# Mutating a minibinder against UPF0235 protein MCON_1367

The target is the archaeal UPF0235 protein MCON_1367.

Target sequence: MDYAEALDSHPLGCIIRFEVVPGSSRLAVPSGFNPWRRSLEARLTEKPSRGRANRQLVEELARILGVDESGIEVIKGEKSGRKLLLVKGIEKDRAVLILKPLLDQ

Starting minibinder sequence: DEEEVEISEEDARRFRRKLRRIARRYARRNRRAGRRPEYPGIYIDDAVDEIYDEEGIDEEEAAAYQEIIDEEEAELMAELEELLAQ

Predicted starting complex, target first:
């Protein structure tokens, strides 16, 4: 599995494609990889209301990647289950190295 | 009530048509400008955002459309790739 396909380099860091399932019984970021859409998957316990799910995704991703929450921005799909996140302060290759063990098992 | 958003068959058909039309428009526009994305699905994402904005669809309503988007995506992606290849 080439999880790097879900990420693109960006001058400020990287962009990550996510598919999210809000209102889930369990929290898992990441929870998988969709090779067809080239996206990471996430299960969020917050509801898709008032940006709660987005905030949870941002908080969990920041913790996992070791970056500031304020440096993560939903740049597309704010209302959608399909999102693009700009993650500042970390390069694509580094982010892939951190995420890969979580996706492998 | 507020948590039970249902999409009528007519609304679903209209959404599918709109999704395809707008995504193709983004792809053709970018092709004419000589741009080739690594991931053509970005135009589907752009189309979805445009529809949600135009129709005032909120997050809870958007969740109801997600299955429709997933169903349409495979065929639409193939069409977009063909369009971008000129």

Every structure and every change in binding described here is a computed prediction, not a measurement.

## Round 1: Tyr52Phe, Gln66Asp and Ile69Val

Together, Tyr52Phe, Gln66Asp and Ile69Val are predicted to impair binding, so the starting design remains the template for further mutations. In it, Tyr52 rests against the target's Lys79 and Ser80, Gln66 hydrogen-bonds to its Gly81 backbone, and Ile69 leans on its Arg82. The mutant cannot be placed reliably, leaving the cause open.

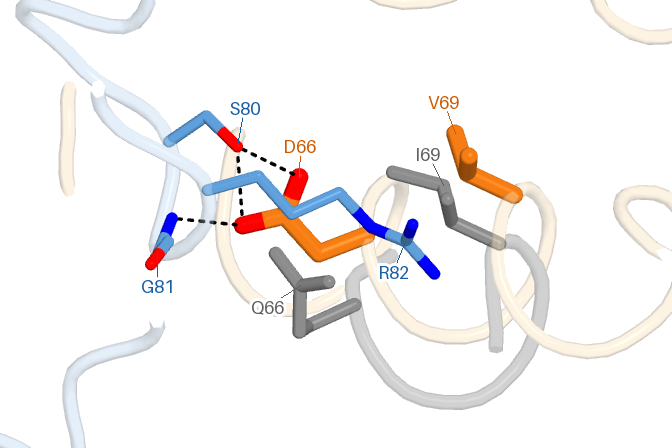
Gln66Asp and Ile69Val, with old side chains in gray, new ones in orange, and target Ser80, Gly81 and Arg82 in blue. These views use one predicted model apiece and draw its polar contacts as dashes; only those that persist from model to model count as bonds in the text.

## Round 2: Gly41His

Gly41His improves predicted binding and joins the template. Glycine, in the binder's second helix, has no stable contact, whereas histidine lies against target Trp36 and Arg37. A flat ring suits both aromatic and guanidinium neighbors, which may outweigh the loss of two links to target Arg37: a hydrogen bond from binder Tyr39 and a salt bridge from binder Asp45.

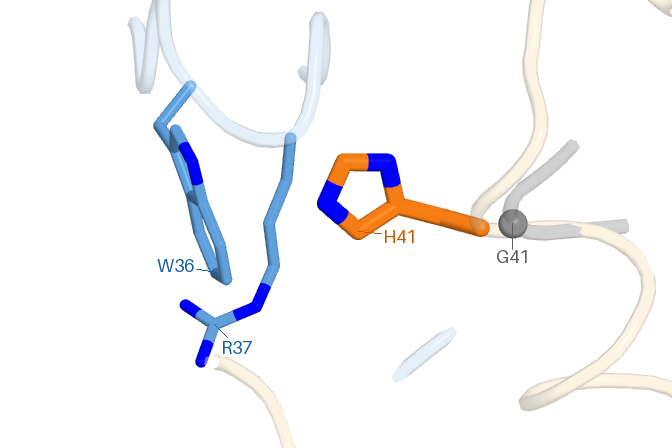
Gly41His beside target Trp36 and Arg37.

## Round 3: Ile69Arg

With Ile69Arg, predicted binding is reduced, and the template keeps isoleucine. This third-helix residue only grazes target Arg82. Arginine adds a hydrogen bond to target Ser80 but brings its positive charge against Arg82, and repulsion may be the cost. Binder Glu38 also loses its backbone hydrogen bond to target Arg38.

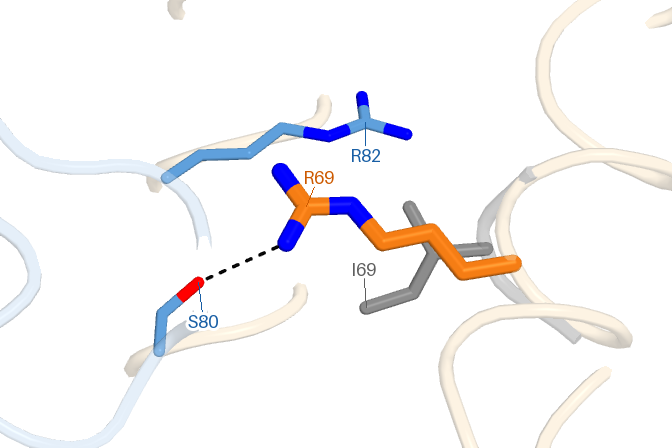
Ile69Arg with target Ser80 and Arg82.

## Round 4: His41Lys

His41Lys is predicted to be highly damaging and is dropped. Histidine's packing against target Trp36 and Arg37 gives way to an uncertain binding arrangement. A flexible, positive lysine is plausibly a poor substitute for a compact ring beside an arginine.

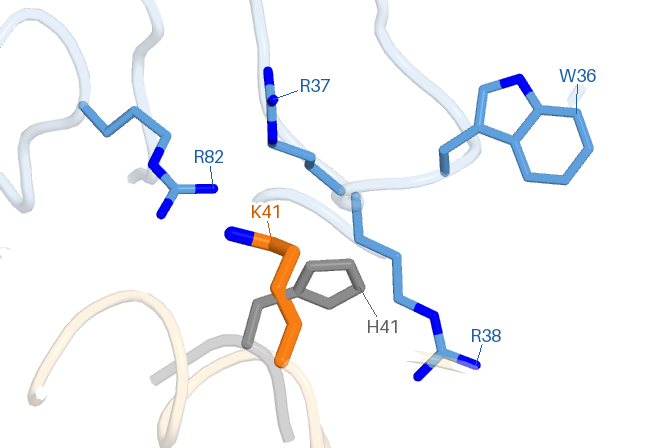
His41Lys near target Trp36, Arg37, Arg38 and Arg82.

## Round 5: Glu73Gln

Glu73Gln reduces predicted binding, so glutamate stays. From the third helix, it touches target Trp36 and forms salt bridges with target Arg37 and Arg82. Glutamine has a similar shape but no charge, suggesting that those bridges matter, although the mutant yields no dependable structure to check.

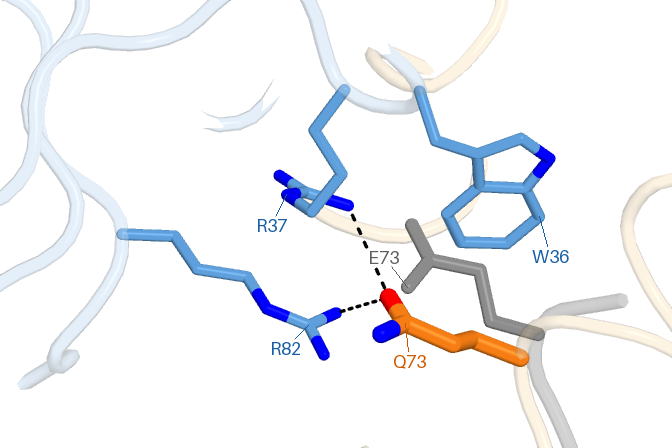
Glu73Gln among target Trp36, Arg37 and Arg82.

## Round 6: Ile42Val, Glu59Ile and Glu60Ser

The combination of Ile42Val, Glu59Ile and Glu60Ser is predicted to impair binding severely and is discarded. In the template, Ile42 meets target Lys76 and Glu60 brushes target Pro48. Binder Glu59 nestles against the target's Pro48, Ser49 and Lys79 and hydrogen-bonds to its Arg50 and Gly51 backbone. An isoleucine side chain cannot make those bonds, but with three changes and no trustworthy placement, that is only a candidate explanation.

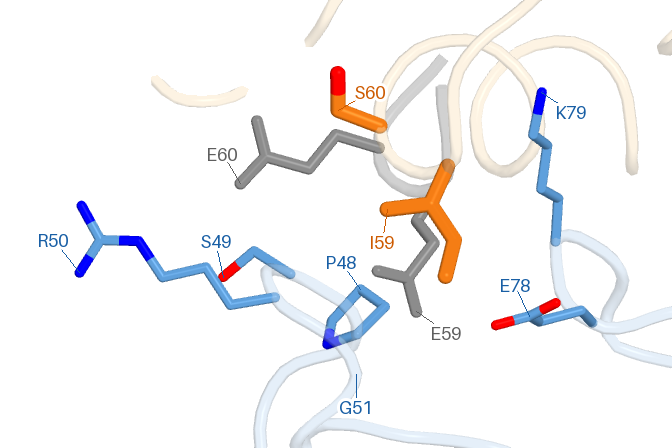
Glu59Ile and Glu60Ser by target Pro48 through Gly51, Glu78 and Lys79.

## Round 7: Glu38Arg, Tyr39Asn and Gln66Asp

Glu38Arg, Tyr39Asn and Gln66Asp greatly improve predicted binding, and all three enter the template. In the loop before the second helix, the binder's new Arg38 forms a salt bridge with target Asp8 while keeping the backbone hydrogen bond to target Arg38. Binder Asn39 sheds tyrosine's packing but still bonds to the target's Arg37 backbone. Binder Asp66 has no persistent contact, where glutamine had only faint ones.

Elsewhere, the binder's His41 gains a hydrogen bond to the target's Trp36 backbone, its Ile42 reaches target Leu84, and its Asp45 pairs with target Arg17. Better charge matching and a less bulky loop may let this region settle, though the round cannot apportion the credit.

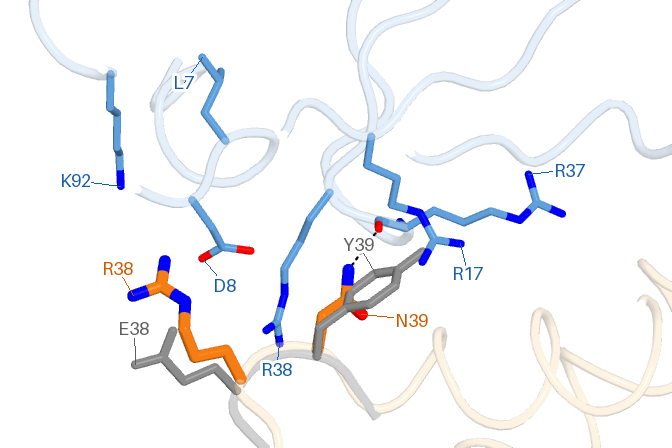
Glu38Arg and Tyr39Asn with target Asp8, Arg17, Arg37 and Arg38.

## Round 8: Ile22Lys and His41Asn

Pairing Ile22Lys with His41Asn sharply reduces predicted binding, and neither is kept. Ile22, in the binder's first helix, has no lasting target contact, while His41 engages target Trp36 and Arg37. Losing the ring seems the likelier cause, but the mutant's placement is unresolved, and Lys22 could also disturb the binder's fold.

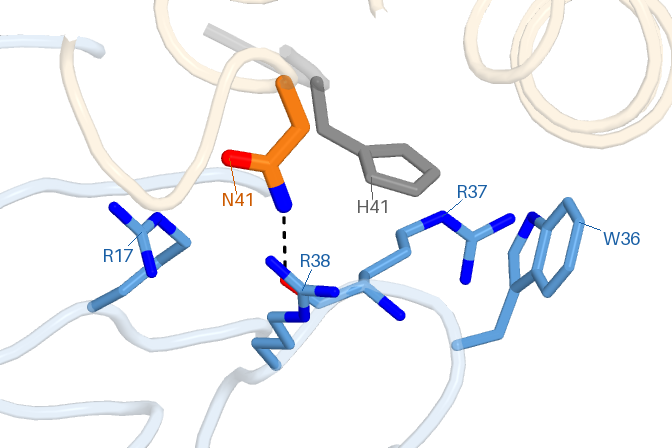
His41Asn near target Arg17, Trp36, Arg37 and Arg38.

## Round 9: His41Trp and Tyr52Phe

His41Trp plus Tyr52Phe is predicted to be very damaging, so the template stands. Both alter packing residues, one against target Trp36 and Arg37, the other against target Lys79 and Ser80, and no reliable complex emerges. Tryptophan may be too large for histidine's place, although tyrosine's missing hydroxyl could contribute.

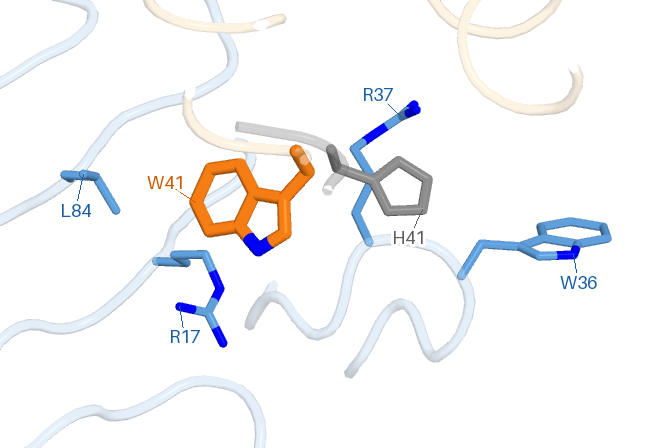
His41Trp with target Arg17, Trp36, Arg37 and Leu84.

## Round 10: Asp46Ser, Glu59Asp and Ile69Ala

After Asp46Ser, Glu59Asp and Ile69Ala, predicted binding is reduced, and none carries forward. Ser46 gives up a salt bridge with target Lys76. The shorter Asp59 still bonds to the target's Arg50 backbone but loses its contacts with target Gly51 and Lys79. Ala69, like isoleucine, just skims target Arg82. The losses apparently outweigh gains elsewhere, including hydrogen bonds from binder Asp66 to target Ser80 and Gly81.

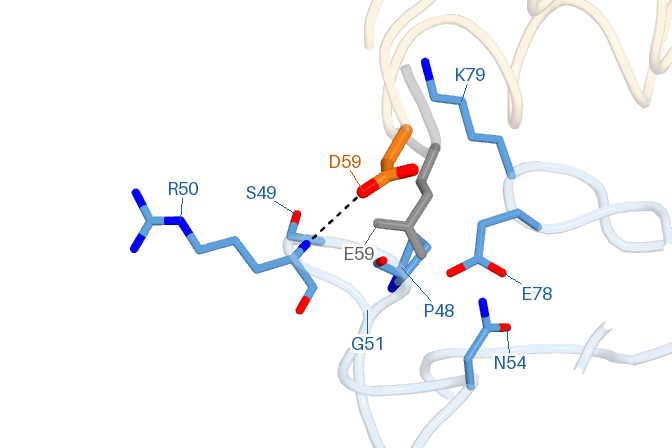
Glu59Asp beside target Pro48 through Gly51 and Lys79.

## Round 11: Asn39Tyr

The reversion Asn39Tyr is predicted to impair binding greatly, so asparagine remains. Tyrosine trades the bond to the target's Arg37 backbone for one to its Glu5 backbone, and presses against its Arg17 and Arg38. Binder Asp45 switches from target Arg17 to Arg37, binder Asp70 loses its bridge to that Arg37, and binder Arg38 loses its backbone bond to target Arg38. Asn39 thus matters in this template, perhaps because a bulkier residue shifts its neighbors.

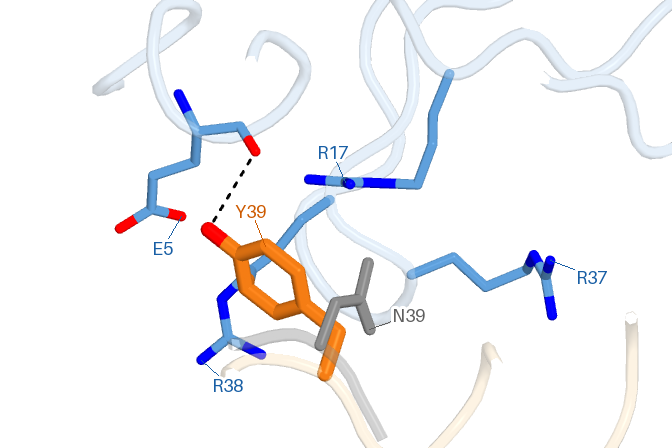
Asn39Tyr with target Glu5, Arg17, Arg37 and Arg38.

## Round 12: Glu59Val

Glu59Val reduces predicted binding and is set aside. Valine, early in the third helix, still touches target Pro48 and Lys79, but loses the contact with target Ser49 and the bonds to the target's Arg50 and Gly51 backbone. Backbone NH groups are good partners for a carboxylate, and hydrophobic contact alone appears not to compensate.

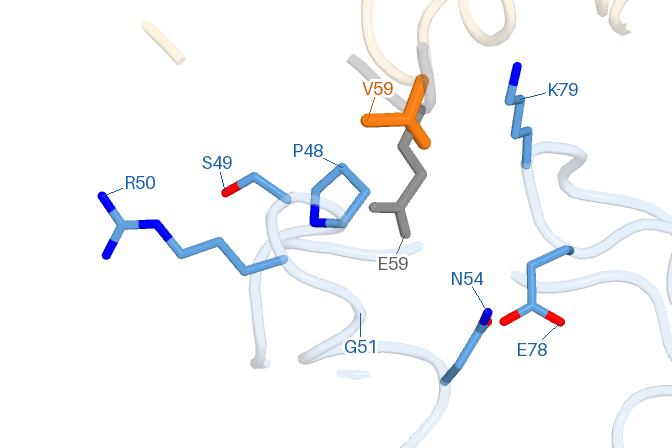
Glu59Val near target Pro48 through Gly51, Asn54 and Lys79.

## Round 13: Ala63Val and Leu80Ile

Ala63Val and Leu80Ile are jointly predicted to be advantageous and become part of the template. Both sit in the third helix. Valine reaches target Pro48, where alanine had no consistent contact, while binder position 80 makes none before or after. Added nonpolar contact with the proline ring is a reasonable explanation, but neither mutation is tested alone.

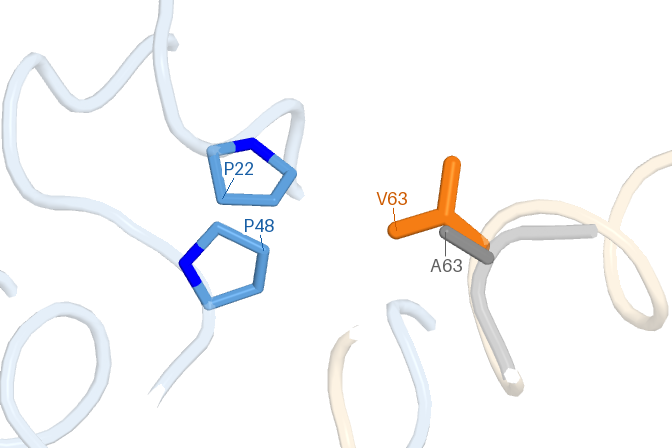
Ala63Val with target Pro22 and Pro48.

## Round 14: His41Gly

With His41Gly, predicted binding is greatly reduced, and histidine is retained. Glycine makes a backbone hydrogen bond to target Arg17 but forfeits the packing against target Trp36 and Arg37 and the bond to Trp36's backbone. As in round 2, the ring appears important, and glycine's flexibility may also loosen the helix.

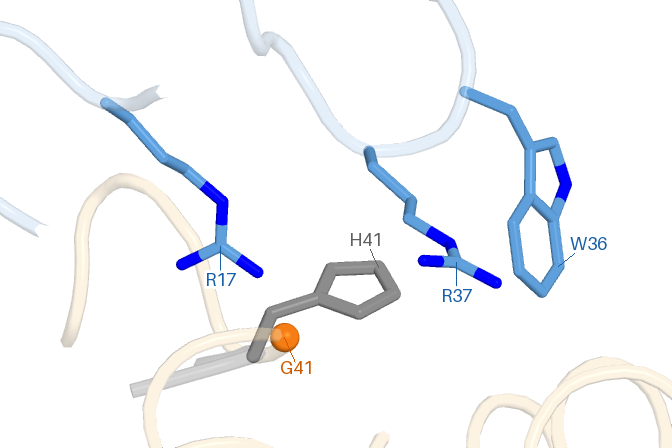
His41Gly beside target Arg17, Trp36 and Arg37.

## Round 15: Asp66Glu

Asp66Glu leaves predicted binding essentially unchanged, and the template keeps aspartate. By now binder Asp66 hydrogen-bonds to the target's Gly81 backbone, and glutamate does the same. The site seems to have room for either length of acidic side chain.

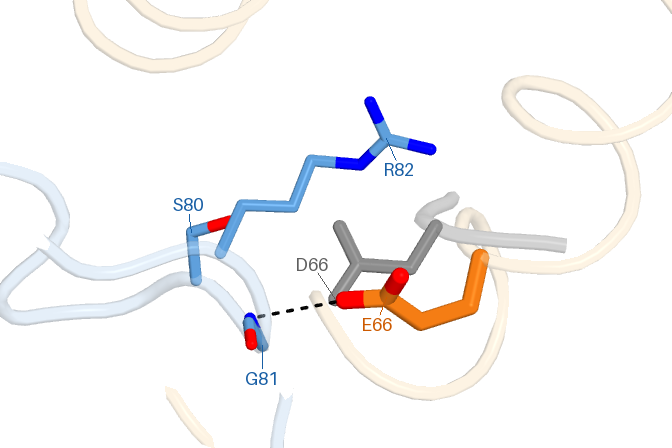
Asp66Glu by target Ser80, Gly81 and Arg82.

## Round 16: Gly56Trp, Glu59Lys and Asp70Gln

Combining Gly56Trp, Glu59Lys and Asp70Gln is predicted to be severely damaging, and the template is unaltered. Gly56, in a binder loop, has no regular target partner, but Glu59 holds the target's Arg50 and Gly51 backbone, and Asp70 bridges to its Arg37 and Arg82. Removing two acids and adding a base probably suits this positive surface poorly, though no convincing complex is available to show it.

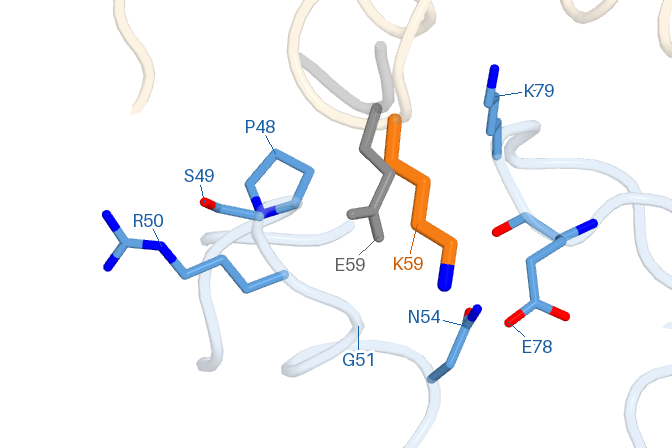
Glu59Lys, with the variant overlaid on the template's pose, near target Pro48 through Gly51 and Lys79.

## Round 17: Asp53Val, Glu59Gln and Ile69Trp

Asp53Val, Glu59Gln and Ile69Trp strongly reduce predicted binding and are not adopted. Val53 loses a salt bridge with target Lys79. Gln59, however, keeps the bonds to the target's Arg50 and Gly51 backbone and adds one to its Glu78 backbone, while Trp69 still rests on target Arg82. Lost negative charge may contribute, but the contacts do not readily explain so large a drop.

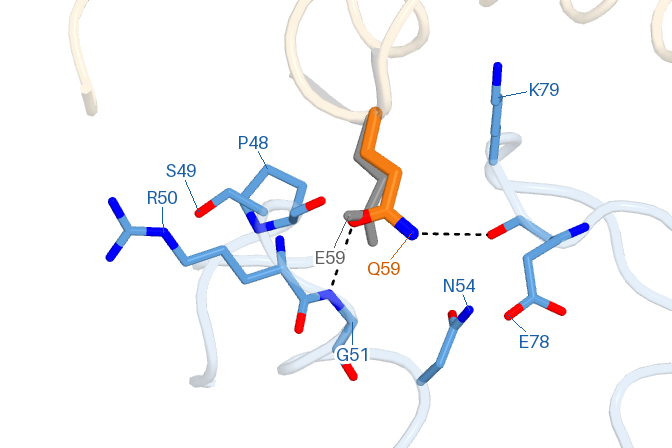
Glu59Gln with target Pro48 through Gly51, Glu78 and Lys79.

## Round 18: Arg38Glu, His41Gly and Tyr52Phe

Arg38Glu, His41Gly and Tyr52Phe are predicted to impair binding heavily, so the template holds. Binder position 38 exchanges salt bridges with target Glu5 and Asp8 for a like charge beside Asp8. Gly41 loses hold of target Trp36 and Arg37, and binder Asp45 parts from target Arg17. Phe52 preserves the packing against target Lys79 and Ser80, making the other two mutations the likelier causes.

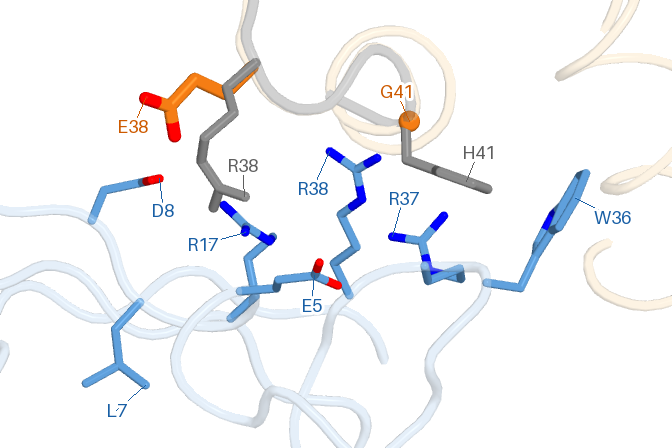
Arg38Glu and His41Gly with target Glu5, Asp8, Arg17, Trp36 and Arg37.

## The resulting design

The best design overall is the template from round 13, carrying Glu38Arg, Tyr39Asn, Gly41His, Ala63Val, Gln66Asp and Leu80Ile. Its predicted binding is greatly improved over the start, and its interface is modelled with confidence.

Final sequence: DEEEVEISEEDARRFRRKLRRIARRYARRNRRAGRRPRNPHIYIDDAVDEIYDEEGIDEEEAVAYDEIIDEEEAELMAEIEELLAQ

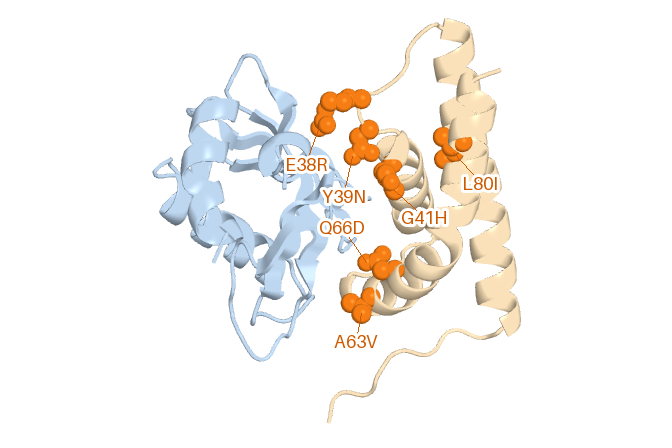
The final complex, with the target in pale blue, the binder in pale orange, and side chains that differ from the start as orange spheres.

## What this target wants from a binder

The predictions most clearly favor histidine at binder position 41, against target Trp36 and Arg37, and a compact asparagine at 39, bonded to the target's backbone. Arginine at 38 complements them by facing the target's acidic Glu5 and Asp8, although it is never tested alone.

Much of the remaining site is basic, and the predictions favor acids opposite it. Single mutations support binder Glu73, which bridges target Arg37 and Arg82, and binder Glu59, which reaches the target's Arg50 and Gly51 backbone. Support for the binder's Asp46, Asp53 and Asp70 comes only from combined mutations, and either acid is tolerated at 66.

For packing, the favored design has Val63 on target Pro48, Ile69 on target Arg82, Ile42 on target Lys76 and Leu84, and Tyr52 on target Lys79 and Ser80. The predictions argue against glycine or lysine at binder position 41, tyrosine at 39 alongside binder Arg38, arginine at 69, and removing the carboxylate at 59 or 73.